Changing a minibinder against a DUF2383 domain-containing protein

The target was a DUF2383 domain-containing protein from Pseudomonadota.

Target sequence: MFNYATNSVIAGRDPALVATRTFFDEHATAMLNAAALLGGPTAHRRCLRLLSGVSESSSLTRALRHELVWLHRLVCLDLVGDPETEETARFAMIDLLDPRVEEICIEADSLYDLLVTISDLDPGCDVILRELFDLSAA

Starting binder sequence: MDEAIRLARELIEEFEKTGKFDVSFFLMKIFRKNRRLLRGNKKVEKLFELYKEYRKNPEKREELREELTKTMREVLDILIEKAAASR

Folding the sequences together gives this model.
């Protein structure tokens, strides 16, 4: 009887984790390239750790959700024009007419769609909800 | 809000001129940030559908550009009206 072997498979039934793995099956290379371009080796390594965590974890943990939000903020180009961050400094060296900017925007928008999917599947996750709506004190 | 509306107008004009996806991406960020004022509106839902079609189908972008631009303008008008009512 293999009941405990099937219990390890139950962890793969987290719909948010499944959606995230499916997203990265298609987008991992593009995200790694964007992270390297926008935030250099530090951002590239952080994105690699996120990919590994998503692949290895039994659920989409709060820590992994924080890292998804970090990646979204990086690729959304929200830090452009802030000279105090490494991400802004690196991106400032890229012409906004560069065709890589459009590719990054497409990938960022695809990641946004993933975050919407995750928030719909787990409506109690306030870190993703905050990112999606950029909630401010009303 | 006045600065967001001015920027949105500029982005729509640039999108109409160039058809570049990244221009539409920055415009949609403005609309998403103001989602509370735009929620539940059918024209806004149409805008998001056209935008995603535009993103997914580079070969159809010339075909979609005029309708997408028109819909962007309509949603900006809705935002302006809603923002004025909330003041």
């Amino acid at each position: 009887m293999f009941n405990y072997a099937t219990n390890s498979v139950i962890a793969g039934r987290d719909p948010a984790l499944v959606a995230t793995r499916t997203f990265f099956d298609e987008h991992a290379t593009a995200m790694l390239n964007a992270a390297a371009l926008l935030g250099g080796p530090t951002a590239h390594r952080r994105c690699l750790r996120l990919l590994s965590g998503v692949s290895e974890s039994s659920s989409l943990t709060r820590a992994l959700r924080h890292e998804l939000v970090w990646l979204h903020r990086l690729v959304c180009l929200d830090l452009v024009g802030d000279p105090e961050t490494e991400e802004t400094a690196r991106f400032a060296m890229i012409d906004l007419l560069d065709p890589r900017v459009e590719e990054i925007c497409i990938e960022a928008d695809s990641l946004y769609d993933l975050l919407v999917t995750i928030s719909d599947l787990d409506p109690g996750c306030d870190v993703i909800l905050r990112e999606l709506f950029d909630l401010s004190a009303a | 809000m006045d600065e967001a509306i001015r920027l949105a107008r500029e982005l729509i004009e640039e999108f109409e001129k160039t058809g570049k996806f990244d221009v539409s991406f920055f415009l949609m960020k403005i609309f998403r940030k103001n989602r509370r004022l735009l929620r539940g509106n059918k024209k806004v839902e149409k805008l998001f559908e056209l935008y995603k079609e535009y993103r997914k189908n580079p070969e159809k972008r010339e075909e979609l550009r005029e309708e997408l631009t028109k819909t962007m303008r309509e949603v900006l008008d809705i935002l302006i009206e809603k923002a004025a009512a909330s003041r």

All structures and effects on binding described here are a prediction model's presumably sensible estimates, and none was measured.

Step 1. K29F and R35F, both in binder helix 2, were predicted to be damaging. K29 had formed a hydrogen bond to the backbone of target C76 and a salt bridge to target D78, while R35 had rested against target F133. Phenylalanine can make neither of the lysine's polar bonds, but the variant could not be placed reliably on the target, so its new contacts were unknown. The starting design remained the current lead.

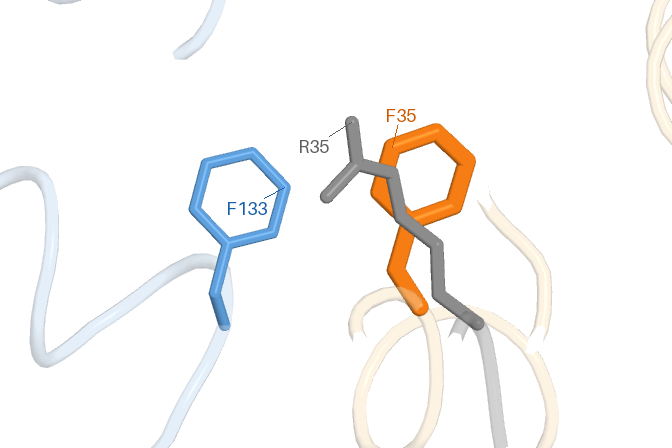
R35F is shown with target F133, with the old side chain in gray, the new one in orange and the target in blue. Only one of the repeated predictions is pictured each time, with dashes for its possible hydrogen bonds; some don't hold up in repeat predictions, and the text doesn't count them.

Step 2. Pairing K33Y in helix 2 with K52R in helix 3 was predicted to be damaging. K33 had only grazed target D134, and K52 had formed a salt bridge with target D113. Arginine preserves that positive charge, so the old contacts offered no clear explanation, and no dependable complex emerged to supply one. Both changes were dropped.

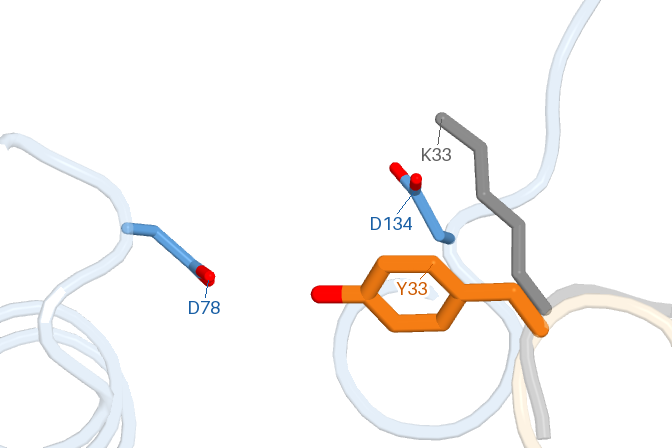
K33Y is overlaid on the earlier design's pose, with target D78 and D134.

Step 3. K29Q with K52E was predicted to be damaging and was discarded. The changes removed the positive charges that had paired with target D78 and D113. Glutamate at binder position 52 might also have repelled D113, although the binding geometry was too uncertain to show this.

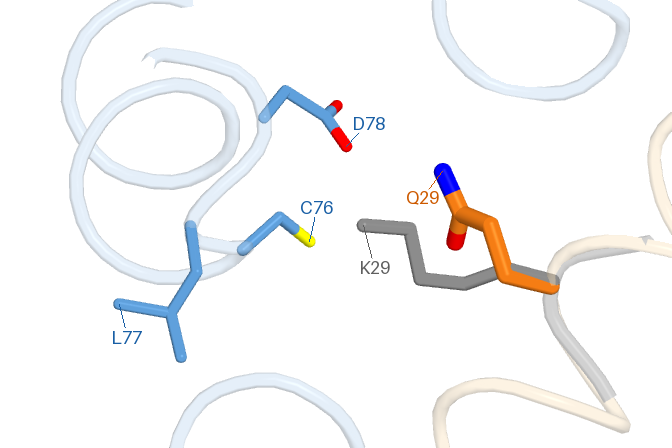
K29Q is superimposed on the earlier pose beside target C76, L77 and D78.

Step 4. For K29R and K52R together, the predicted effect was damaging, and the lysines stayed. Both sites kept the charge suited to target D78 and D113, yet the binder no longer had a convincing position. Arginine's larger, flatter end group may have fitted less well at one site or both.

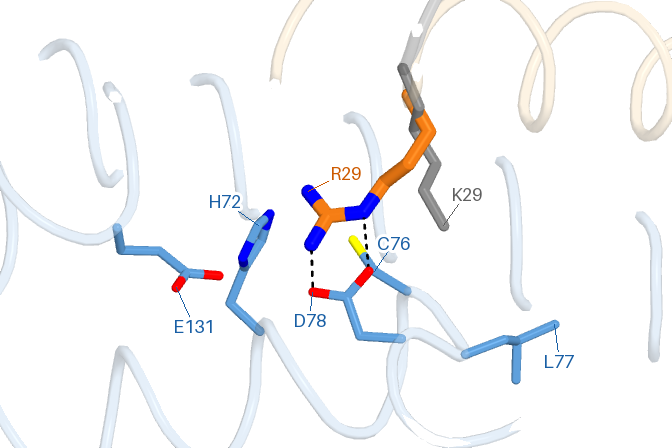
K29R appears with target H72, C76, L77, D78 and E131.

Step 5. K20N, in a binder loop, and K29N were jointly predicted to be damaging. K20 had made only glancing contact with target L97, whereas K29 had bonded to target C76 and D78. Asparagine is shorter than lysine and neutral, but without a trustworthy complex the loss could not be traced to either site. The current lead stood.

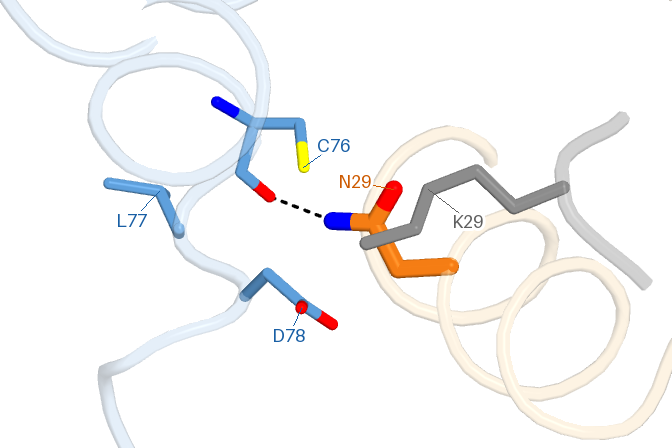
K29N is drawn with target C76, L77 and D78.

Step 6. The triple change F26Y, R35W and K52H was predicted to be damaging and was not kept. F26, in helix 2, had lain against target L77, a nonpolar partner that may be poorly suited to an added hydroxyl. However, the binder residues facing target F133 and D113 changed too, and the new contacts were unresolved.

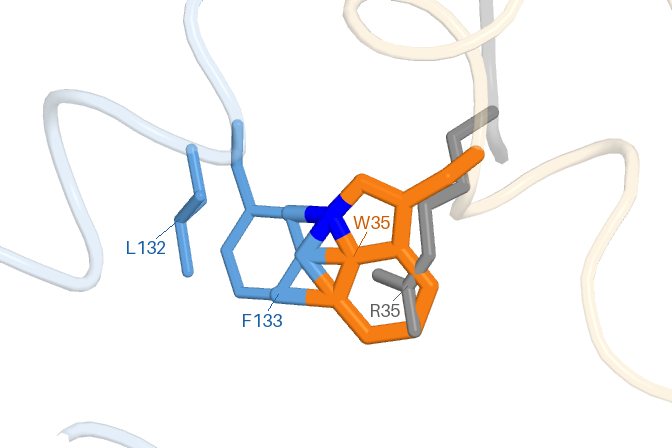
R35W is shown alongside target L132 and F133.

Step 7. F25M in helix 2 and R55N in helix 3 were predicted to be damaging. F25 had nestled among target C76, C105, A108 and D109, while R55 had lain along target I106 and formed salt bridges with D109 and D113. Losing a flat ring, a long charged side chain or both could explain why the variant found no well-defined placement. It was set aside.

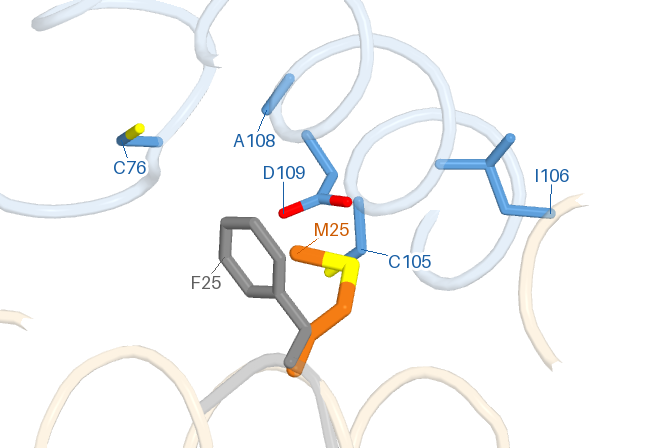
F25M is laid onto the earlier pose among target C76, C105, I106, A108 and D109.

Step 8. Combining F25N with K29Y was predicted to be damaging, leaving the current lead unchanged. The small asparagine probably could not fill the space between target C76 and C105 as a ring had. The simultaneous replacement of the lysine beside target D78, and the lack of a reliable complex, kept that explanation tentative.

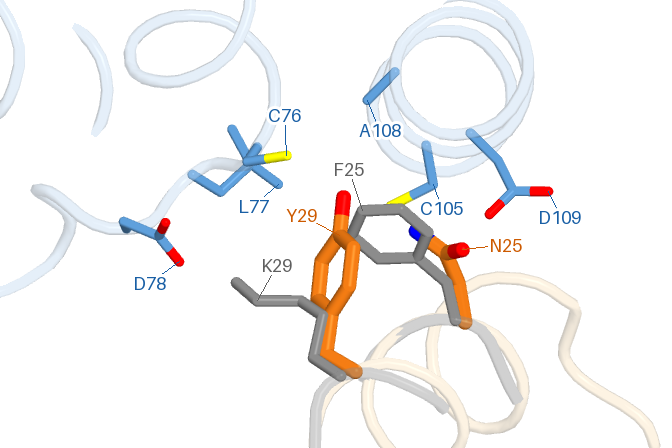
K29Y and F25N are overlaid on the earlier pose, with target C76, L77, D78, C105, A108 and D109.

Step 9. F21S in helix 2, with Y51H and K52H in helix 3, was predicted to be damaging. F21 had covered target E102, C105 and I106, Y51 had hydrogen-bonded to target D109, and K52 had paired with target D113. Serine offers little packing surface, and histidine may not have reached as far as either tyrosine or lysine. No credible arrangement was available to separate these possibilities, and all three changes were dropped.

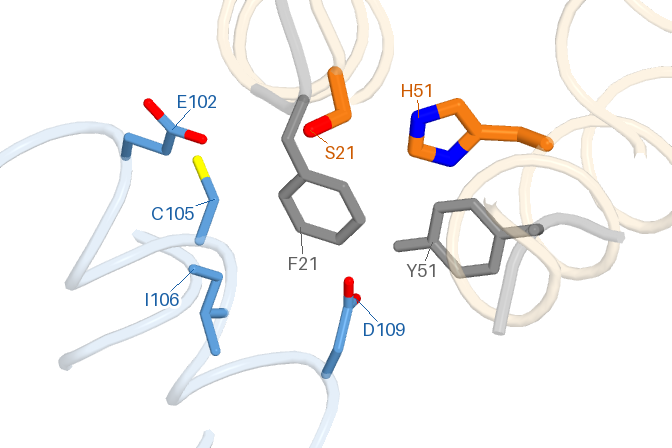
F21S and Y51H appear with target E102, C105, I106 and D109.

Step 10. F26L and K29E were predicted to be damaging and were rejected. Leucine presents less surface than the ring that had met target L77, and glutamate put a negative charge where lysine had paired with target D78. Poorer packing and repulsion were both plausible, though the variant's position remained uncertain.

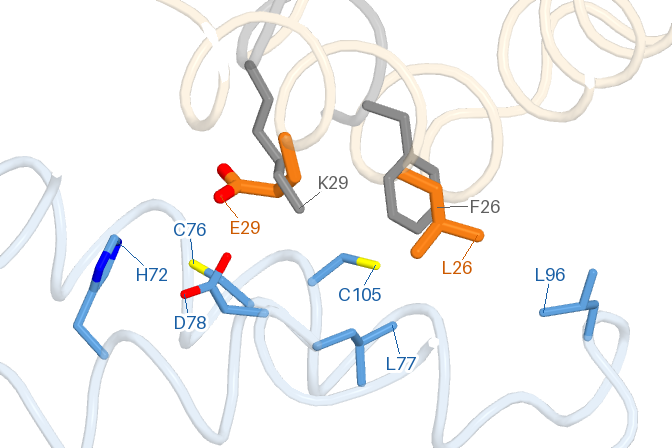
K29E and F26L are drawn with target H72, C76, L77, D78, L96 and C105.

Step 11. D22V, F25H and K29N, all in helix 2, were predicted to be strongly advantageous. V22 kept the aspartate's contacts with target V101 and C105 and added packing against E102. H25 stayed against target C76 and C105, gave up A108, and formed hydrogen bonds to the C76 backbone and to D109. N29 retained the bond to the C76 backbone without the D78 salt bridge. The salt bridges from binder K52 to target D113 and from binder R55 to target D109 also disappeared. Valine may have helped by replacing a charge beside the acidic E102 with nonpolar surface, but no change was tested alone. All three entered the current lead, including K29N, which had been part of a losing pair in step 5.

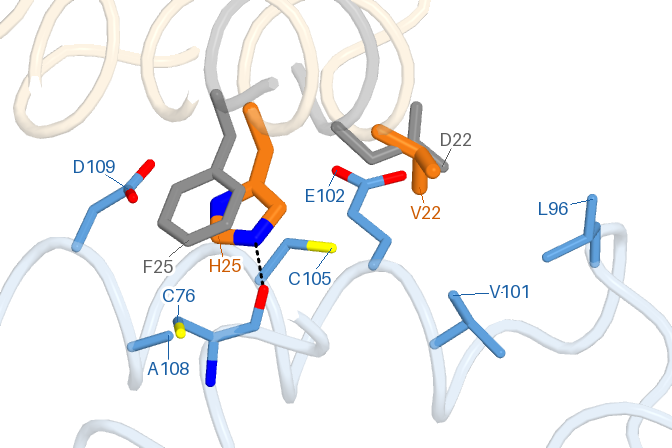
F25H and D22V are shown among target C76, L96, V101, E102, C105, A108 and D109.

Step 12. R32N and R36E, further along helix 2, were predicted to be severely damaging. R32 had formed a salt bridge with target D109 and leaned on Y112, and R36 had lain against target F133. Arginine supplies both charge and a long surface for aromatic partners, which the shorter replacements probably could not match. The variant had no dependable placement and was discarded.

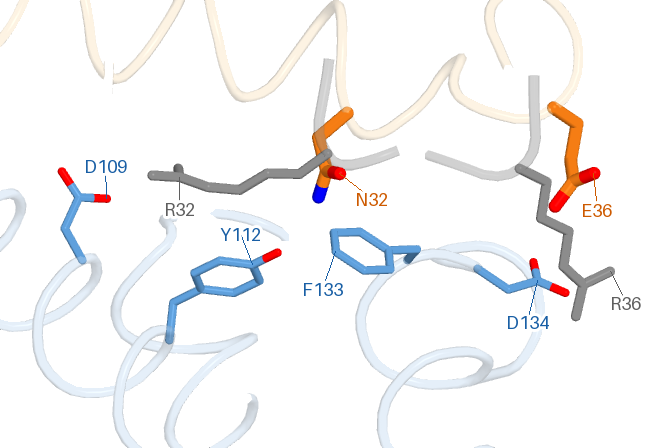
R32N and R36E appear with target D109, Y112, F133 and D134.

Step 13. Together, R35M, Y51N and R55K were predicted to be highly damaging, so the current lead stood. R35 had touched target F133, Y51 had hydrogen-bonded to target D109, and R55 had packed along target I106 and D109 while bonding to S110 and D113. Asparagine may have been too short to reach D109, and lysine lacks arginine's broad bonding group. The new contacts were too uncertain to check either idea.

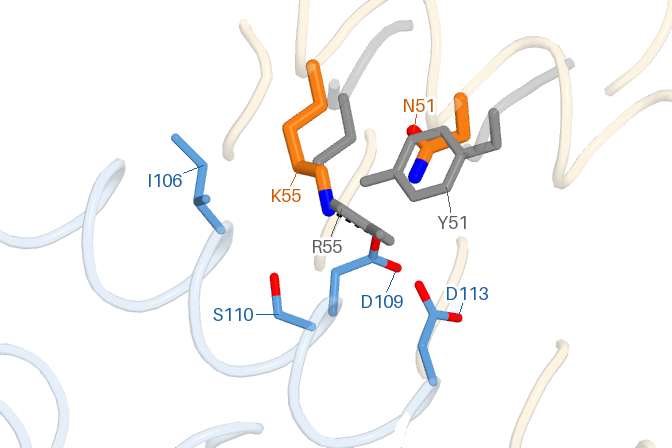
R55K and Y51N are drawn with target I106, D109, S110 and D113.

Step 14. The combination of K20N and R35K was predicted to be advantageous. N20 made no persistent contact where lysine had brushed target L97, and K35 only skimmed target Y112 and V116 where arginine had packed against F133. Elsewhere, binder H25 gained a hydrogen bond to the backbone of target L77. The contacts at the changed sites did not explain the gain, which may have been indirect. Both changes were carried forward.

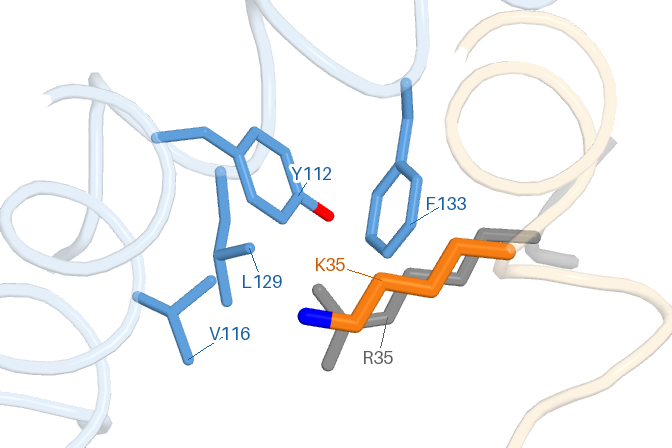
R35K is shown with target Y112, V116, L129 and F133.

Step 15. F26L with K82R, in helix 4, was predicted to be damaging. In the current lead, F26 reached target L77, L79, F91 and L96, whereas leucine reached only L77. Binder H25 lost its bonds to the target backbone and binder F21 lost target C105, although binder R55 regained its salt bridge to target D109. Position 82 had no lasting target contact with either side chain, so reduced hydrophobic packing at position 26 was the likelier cause. Neither change was kept.

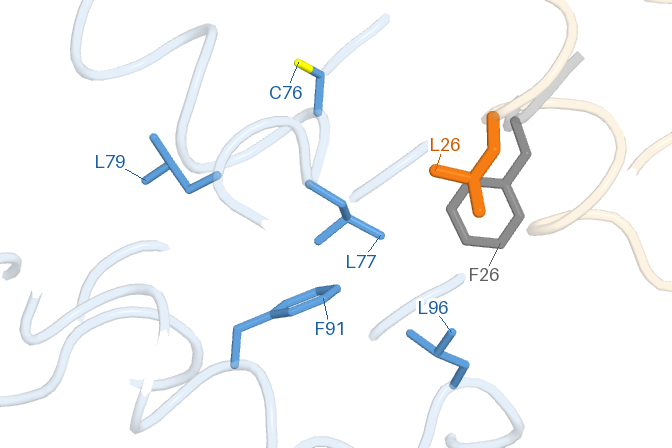
F26L appears among target C76, L77, L79, F91 and L96.

Step 16. H25F and N34H, both in helix 2, were predicted to be advantageous. The restored phenylalanine gave up histidine's hydrogen bonds and packed against target C76, C105, A108 and D109. H34 lightly touched target D134 and A137, where asparagine had grazed S136. The binder also shifted, so that its K33 bonded to the backbone of target E131 and rested on F133, and its R55 paired with target D109 again. In exchange, binder F21, F26 and N29 lost contacts with target C105, L79 and C76, respectively. The gain may have come from this new seating as a whole, and both changes joined the current lead.

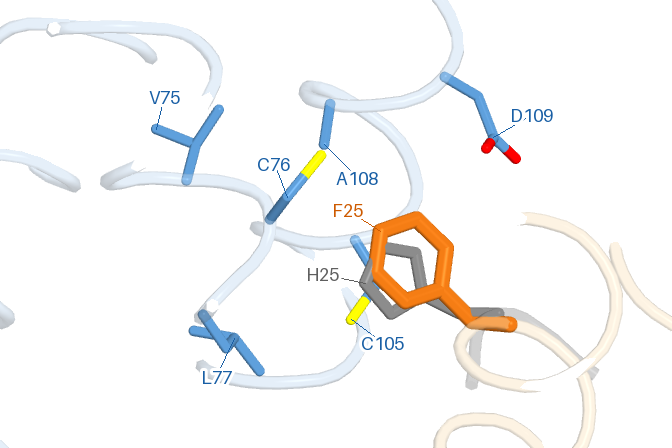
H25F is drawn with target V75, C76, L77, C105, A108 and D109.

Step 17. For F25Y, R36F and R61K, the last in helix 4, the predicted effect was strongly damaging. Y25 kept the ring's packing and added a hydrogen bond to the backbone of target C76. However, F36 lost the arginine's contact with target F133, and K61 scarcely reached target E102, with which R61 had formed a salt bridge. Binder K33 left target E131 and F133 for D78, while binder F26 gained target F91. The losses around F133 and E102 may have outweighed the new contacts, and the variant was rejected.

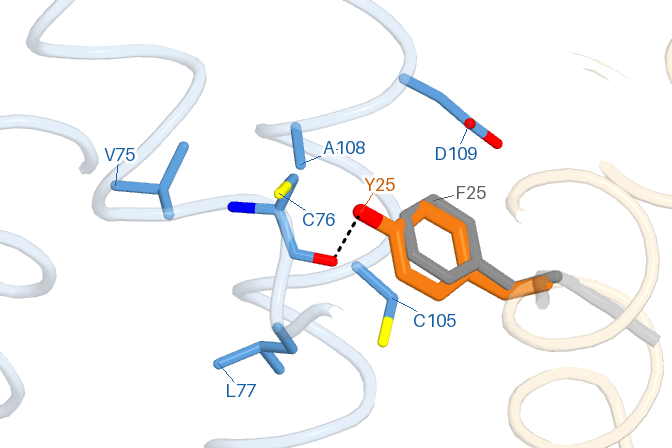
F25Y is shown with target V75, C76, L77, C105, A108 and D109.

Step 18. K35R and Y51F were predicted to be damaging and were not adopted. Position 35 lay against target F133 with either side chain, while F51 still touched target D109 but lacked the hydroxyl to bond to it. The binder shifted, separating its K33 from target E131 and F133, bringing its L7 against target E87 and F91, and placing its E3 near the like-charged target E86. The missing hydrogen bond was a plausible cause, although K35R also reversed part of step 14.

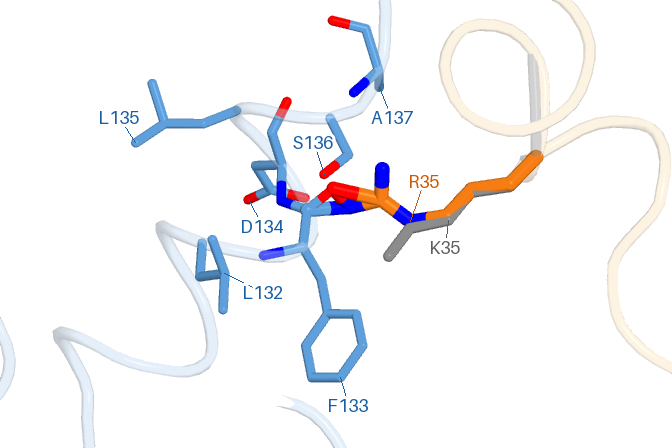
K35R is shown with the old binder laid onto the new pose, beside target L132, F133, D134, L135, S136 and A137.

The best design came from step 16 and differed from the start by K20N, D22V, K29N, N34H and R35K. Together these changes were predicted to be strongly advantageous, and the interface was modelled with confidence.

Final binder sequence: MDEAIRLARELIEEFEKTGNFVVSFFLMNIFRKHKRLLRGNKKVEKLFELYKEYRKNPEKREELREELTKTMREVLDILIEKAAASR

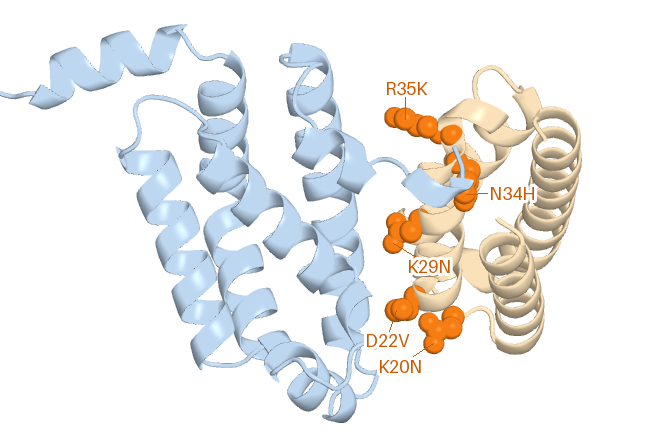
The whole final complex is shown with the target in pale blue, the binder in pale orange and the side chains that differ from the start as orange spheres.

Against this target, the predictions favor a nonpolar face on binder helix 2. It consists of F21 against target E102 and I106, a small hydrophobic V22 against target V101, E102 and C105, a ring at position 25 between target C76 and C105, and F26 against target L77. Both histidine and phenylalanine at position 25 appeared in improved designs. Around this face, the predictions favor long polar partners for the target's acids: binder R32, R55 and the Y51 hydroxyl at D109, and binder R61 at E102. The long basic side chains of binder K33, K35 and R36 gather around target F133. The original salt bridges from binder K29 and K52 appeared dispensable.

The predictions argue against replacing the rings at binder positions 21, 25 and 26 with nonaromatic side chains, removing the Y51 hydroxyl, or placing acids near the target's acidic residues. They also disfavor replacing the arginines at binder positions 32, 36, 55 and 61, even with lysine at the last two. Because every step combined changes, these preferences are inferences from groups of changes, and they may depend on the surrounding sequence.